# Mutating a minibinder against a restriction endonuclease specificity subunit

Target, subunit S of a restriction endonuclease from Enterobacteriaceae (possibly a single domain of it): MVPKGWMLLQVSDICKLQNGNSFKPHEWDTKGLPIIRIQNLNGSGNYNYFSGVPQDKWLVEPGQLLFSWAGTKGVSFGPFIWNGPKGVLNQHIYKVFANENVHEHWLYLALLHITQKN

Starting binder, 64 residues: MKIFVPDDFTIGGKGSKKLSKKSLKKLDKLVEKNQKSKDKKKVVEEFLRENPEFKDLLPKPKND

The two are predicted to dock like this:
């Protein structure tokens, strides 16, 4: 049932979602770009590192809107705005790019709302 | 995953009006406060009480 004056869309209709990469243990290093994992979304400063050549789609700058499909509801599941160091994104965390007609901060709040109701 | 949006979803607002620069700054500040808060739902509820013009811009719960 759709409320009057509203419509129901897929999240992919209003933004682009770009998954991170699977970084296996043998690819981890002590230097290079931090690998951004679910624990780091929750504030952990404990990183593994990737010292290879990253694809641009894995790169995350501070300020990037992220969405985690995995992790603990209310803790690590849902939207985040990355406030840590430039890094590469681990799989199950998506970079979120709002469509032209969608404000990114509105999108953050919208995603927050629907993940709190699930 | 699905999300309710207003019919005229130009800026997430009913009635096709784009948000002003002032309104966008209010949303920026809300998001900053929300990220620091342990009670994210309360932060949004307080914001909506103080800024009732935003009540028709943010998604509504399916079962409210």

The site has two main parts. Target residues Trp6 to Gln10 form a strand that pairs with the binder's N-terminal strand. A target helix running from His105 to Lys117 presents aromatic and aliphatic side chains to the binder's first helix and C-terminal loop. Every structure and every effect on binding described here comes from computation, not measurement.

Each mutant is built on the baseline, the best design up to that point, and compared with it.

## The strand pairing

K2E+V5R is predicted to weaken binding. In the baseline, binder Lys2 lies against target Leu8, Leu9 and Gln10, while binder Val5 makes a backbone hydrogen bond with target Met7 and packs against Met7 and Leu9. The mutant has no reliable pose, so its contacts cannot be read. Arginine seems ill suited to valine's nonpolar surroundings, but the charge reversal at position 2 could also be responsible.

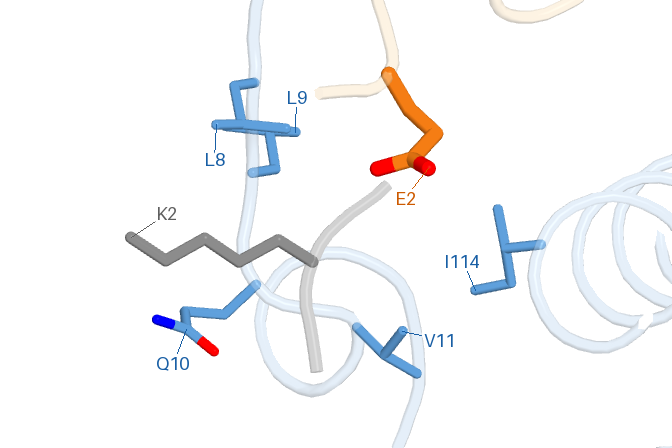
K2E, overlaid on the earlier design's pose near target Leu8, Leu9 and Gln10, with the old side chain gray, the new one orange and target residues blue. In every panel, a dashed line is a polar contact in that particular model; the text follows the consensus of the predictions, so the two can differ.

With K2I+I3Q+F4L, predicted binding is essentially unchanged. Binder Ile2 touches only target Leu8. Binder Gln3 keeps the backbone bond to target Leu9 but trades Ala110 and Ile114 for Trp69, and binder Leu4 still covers target Pro3 and Leu8. Backbone pairing may explain the tolerance, since it depends little on side-chain identity. The starting design remains the baseline.

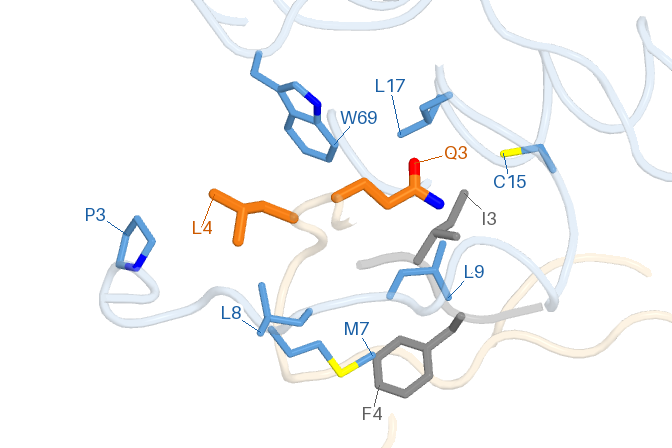
I3Q and F4L near target Pro3, Leu8, Leu9 and Trp69, with the old binder overlaid on the new pose.

## Contacts along the target helix

V31L+P61I comes out behind in the prediction. Binder Val31 sits against target His105, Tyr108 and Leu109; the longer leucine reaches Ile81 but loses Leu109. In the binder's C-terminal loop, Pro61 rests on target His113 and Lys117, whereas isoleucine contacts Ile114 instead. Both positions stay nonpolar, so shape or loop stiffness may be the issue, though the two mutations cannot be separated.

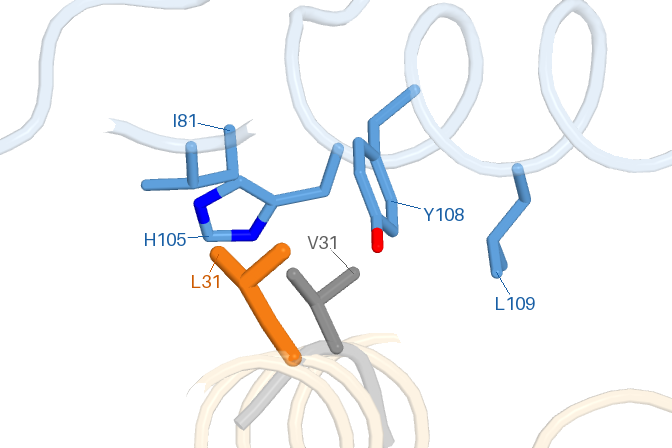
V31L among target Ile81, His105, Tyr108 and Leu109.

## Around target Trp6

F4W+P6L+K60I is predicted to be harmless but no help, and is not kept. Binder Trp4 retains phenylalanine's contacts with target Pro3 and Leu8 and swaps Val2 for Trp6. Binder Leu6 lies on target Trp6 as the proline did, and binder position 60 moves from that tryptophan to target His113. The patch appears to accept nonpolar groups of several sizes.

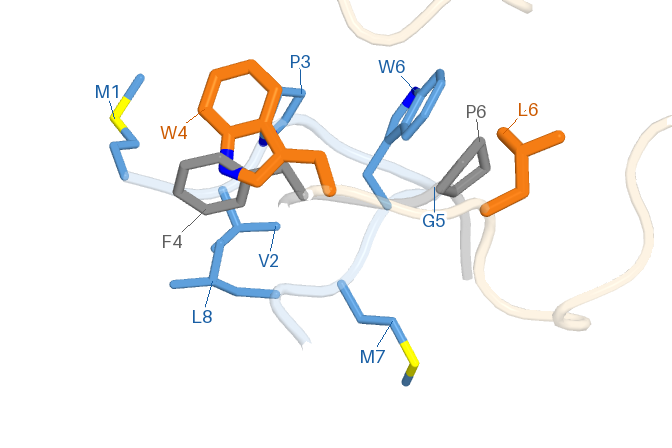
F4W and P6L beside target Val2, Pro3, Trp6 and Leu8.

## The ends of the site

I3Q+K41Q leaves predicted binding about where it was. Binder Gln3 gives up isoleucine's packing on target Ala110 and Ile114 and its backbone bond to Leu9, and only grazes Leu8. Binder Met1 also loses its hold on target Val11. In the binder's second helix, Gln41 settles against target Gln116, which lysine hardly reached. The contacts do not readily explain why the losses cost so little, and the baseline stands.

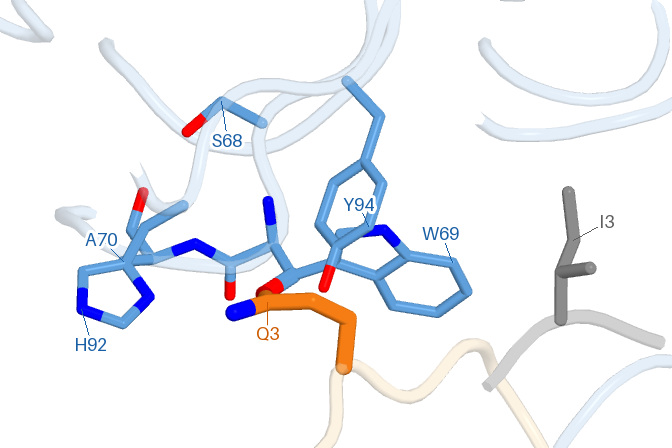
I3Q near target Ser68, Trp69, His92 and Tyr94, with the old binder overlaid on the new pose.

## Around target Trp6 and Trp106

D7K+L27I is predicted to strengthen binding and becomes the baseline. Binder Lys7 keeps aspartate's backbone bond to target Gly5 and its packing on Gly5 and Trp6, but lacks the hydrogen bond to the Trp6 backbone. In the first helix, binder Leu27 only brushed target His105 and Leu109, whereas Ile27 packs against His105 and Trp106. Neighboring Asp28 gains a hydrogen bond to target His103. A closer fit of this helix is a plausible cause, though neither mutation is tested alone.

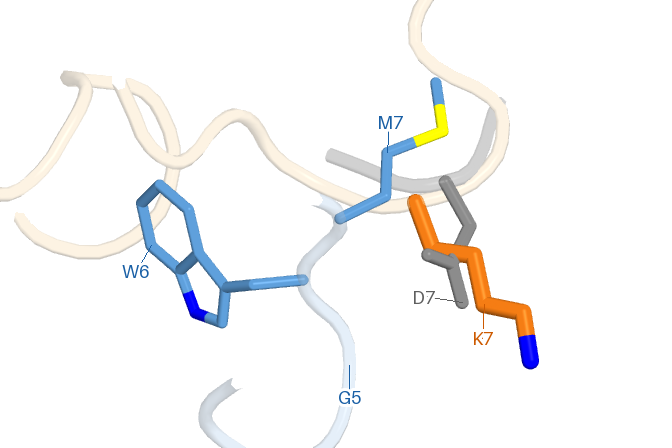
D7K next to target Gly5, Trp6 and Met7.

L57I comes out ahead in the prediction and is carried forward. At this position in the binder's third helix, both leucine and isoleucine hydrogen-bond to target Trp106 through the backbone. The only contact change is a lost hydrogen bond between binder Gln35 and target Tyr108, so the contacts do not explain the gain. The branched side chain may alter packing within the binder.

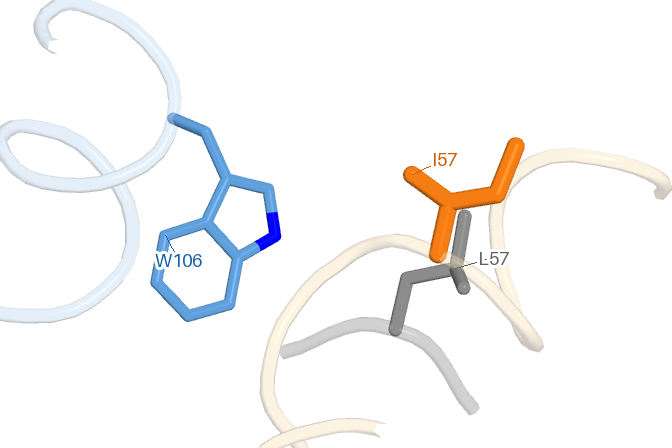
L57I beside target Trp106.

## The strand and the loops

For K2H+T10G+K60I, predicted binding is improved, and all three mutations join the baseline. Binder His2 covers target Leu8 and Gln10 as lysine did, and binder Gly10, like threonine, makes only glancing contact with target Asn101. Binder Ile60 leaves target Trp6 for His113, while Pro61 picks up Trp6.

Binder Ile11 now packs against target Leu9 and Ile14, perhaps because the adjacent glycine lets the loop bend toward this hydrophobic patch. No single mutation can be credited, and K60I was also part of an earlier neutral mutant.

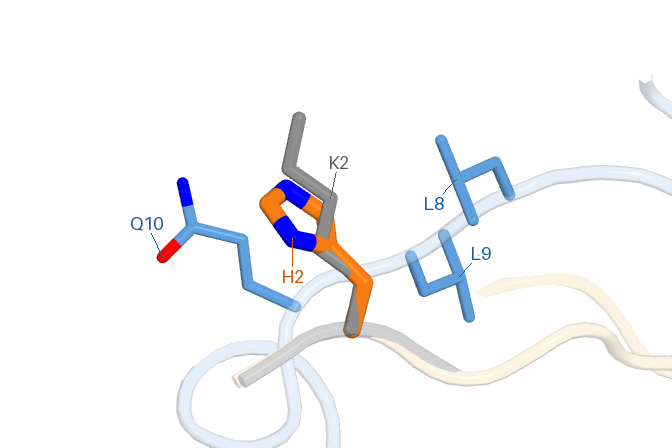
K2H alongside target Leu8, Leu9 and Gln10.

## Around target Leu109 and His113

I27L+L30V+P61L is predicted to be very harmful. Back as leucine, binder residue 27 keeps target Trp106 but loses His103 and His105. The shorter binder Val30 scarcely reaches target Leu109, which Leu30 packed against. Binder Leu61 abandons proline's contacts with target Trp6 and His113 and just grazes Ile114. Packing thins at all three positions, so the cost may be shared.

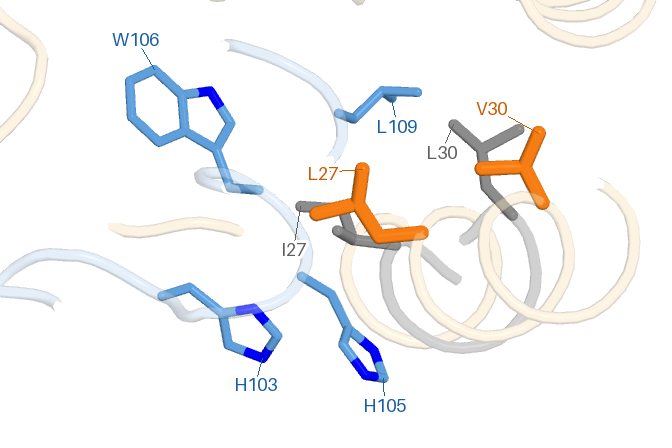
I27L and L30V facing target His103, His105, Trp106 and Leu109.

D56K+P61K reduces predicted binding. Binder Asp56 has no lasting target contact, and lysine there only skims target Trp6. Binder Lys61 loses proline's packing on target Trp6 and His113, lies against Ile114 and comes close to target Lys73, where like charges could repel.

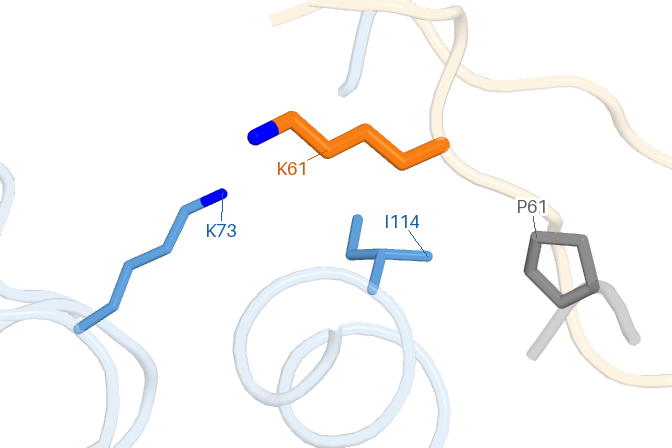
P61K near target Lys73 and Ile114, with the old binder overlaid on the new pose.

D56K alone is predicted to be harmless, and the baseline stays. Neither aspartate nor lysine holds a steady contact with the target. This points to P61K as the main liability in the previous mutant. Because isoleucine and leucine at position 61 also appear in mutants that fall behind, losing the proline's rigid ring may matter more than adding a charge.

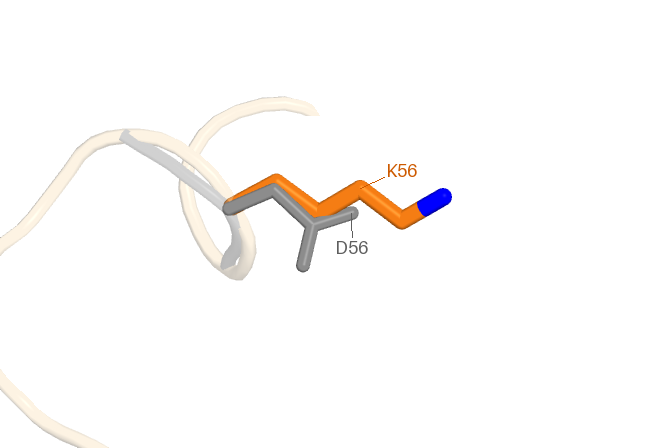
D56K, with no target residue close enough to be drawn.

L58Y comes out far behind in the prediction. Binder Tyr58 packs on target Leu109 just as leucine does, but contacts change elsewhere. Binder Ile27 loses target Trp106, binder Asp28 loses its hydrogen bond to target His103, and binder Ile11 leaves target Leu9. The likely reading is that the larger, hydroxyl-bearing ring does not fit here and displaces other parts of the interface.

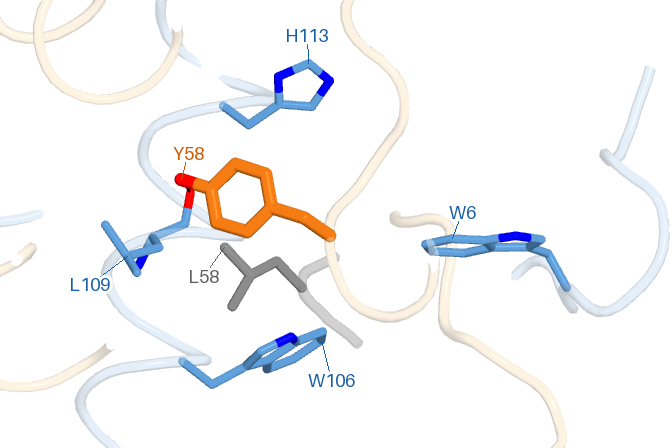
L58Y among target Trp6, Trp106, Leu109 and His113.

## The pocket by target Ile14 and Ile114

I3V+K41M makes no appreciable difference to predicted binding and is not kept. Binder Val3 preserves isoleucine's backbone bond to target Leu9 and its packing on Leu9, Ile14 and Ile114. Binder Met41 lies against target Leu112 and Gln116, where lysine made only slight contact with Gln116. As with glutamine at position 41, added contact at this edge brings no evident reward.

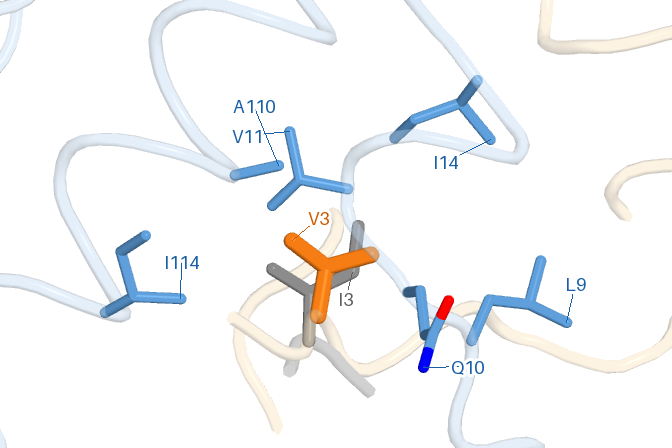
I3V surrounded by target Leu9, Val11, Ile14, Ala110 and Ile114.

I3W+Q35L is predicted to weaken binding. Binder Trp3 keeps the backbone bond to target Leu9 but no longer packs on that residue, spreading over Val11, Ile14, Ala110 and Ile114. Binder Ile11 loses target Ile14. Binder Leu35 still touches target Ile81 and Tyr108 but cannot make glutamine's hydrogen bond to Tyr108. Either crowding or the missing bond could account for the decline.

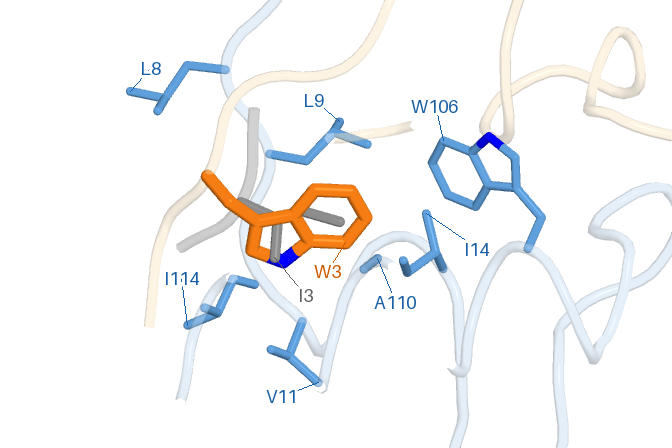
I3W amid target Leu9, Val11, Ile14, Ala110 and Ile114.

With I3W+D64N, predicted binding is greatly reduced. Binder residue 64 makes no stable target contact as aspartate or asparagine, so suspicion falls on the tryptophan. It packs on target Leu9, Val11 and Ile114 but loses Ile14. Nearby, binder Met1, Val5 and Ile11 lose target Phe67, Trp106 and Leu9, respectively. Both tryptophan mutants suggest that the ring is too bulky for this pocket.

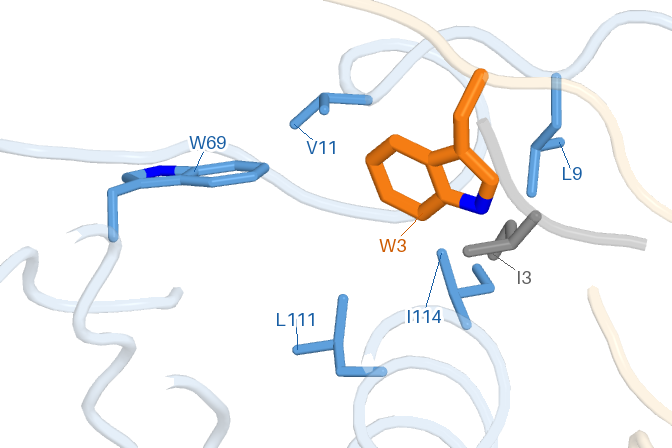
I3W near target Leu9, Val11, Trp69 and Ile114, with the old binder overlaid on the new pose.

## Along the binder strand

K7P is predicted to be neutral, so lysine stays. Proline has no backbone NH, and the backbone bond from binder position 7 to target Gly5 disappears, but the ring packs against Gly5 and Trp6. That packing may offset the lost bond. The positive charge seems dispensable here.

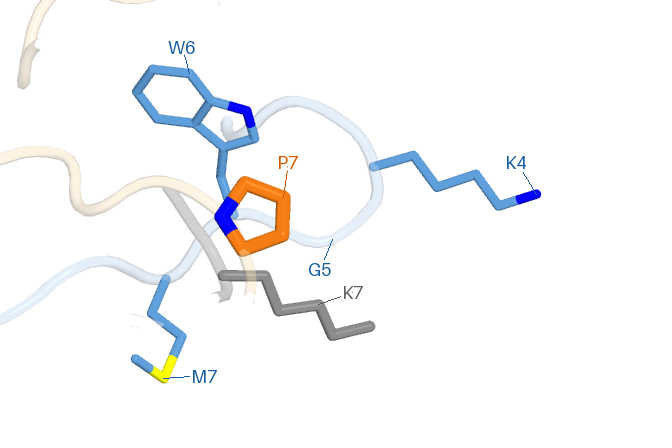
K7P beside target Gly5, Trp6 and Met7.

For I3V alone, predicted binding is unchanged, and isoleucine is retained. Binder Val3 again keeps the backbone bond to target Leu9 and the packing on Leu9, Ile14 and Ile114. Both residues are branched and well suited to strands, and isoleucine's extra carbon appears to add little.

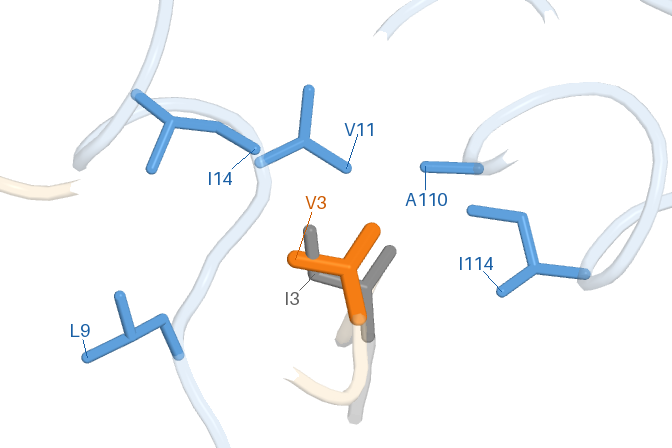
I3V against target Leu9, Ile14 and Ile114.

## What the target wants from a binder

The best design carries K2H+D7K+T10G+L27I+L57I+K60I. It comes out far ahead of the start in the prediction, with a confidently modelled interface.

Its sequence: MHIFVPKDFGIGGKGSKKLSKKSLKKIDKLVEKNQKSKDKKKVVEEFLRENPEFKDILPIPKND

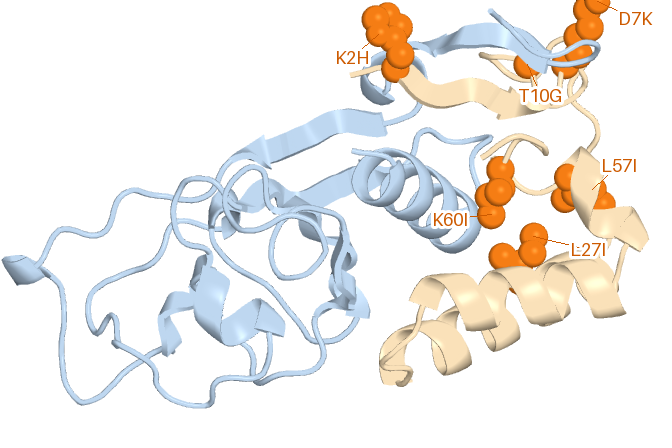
The whole final complex, with the target pale blue, the binder pale orange and side chains that differ from the start as orange spheres.

The predictions favor a binder strand whose residues 1, 3, 5 and 7 pair through the backbone with target Val11, Leu9, Met7 and Gly5. Binder position 3 suits isoleucine or valine, and glutamine is tolerated in the earlier background. Position 4 accepts several nonpolar side chains. Binder Val5 and Ile11 cover target Leu9, the latter beside a flexible Gly10.

Along the target helix, they favor aliphatic side chains of the right shape: binder Ile27 against target His105 and Trp106, and binder Leu30, Val31 and Leu58 around target Leu109. Polar binder residues Asp28, Asn34 and Gln35 supply hydrogen bonds to target His103, His105 and Tyr108. Isoleucine is preferred to leucine at binder position 57, and binder Ile60 and Pro61 rest on target His113. Many of these preferences come from combined mutations or modelled contacts alone.

The predictions argue against tyrosine at binder position 58 and, less directly, against tryptophan at position 3, replacing Pro61, and the charged pair K2E+V5R. The substitutions tried at binder positions 41 and 56 offer no predicted gain.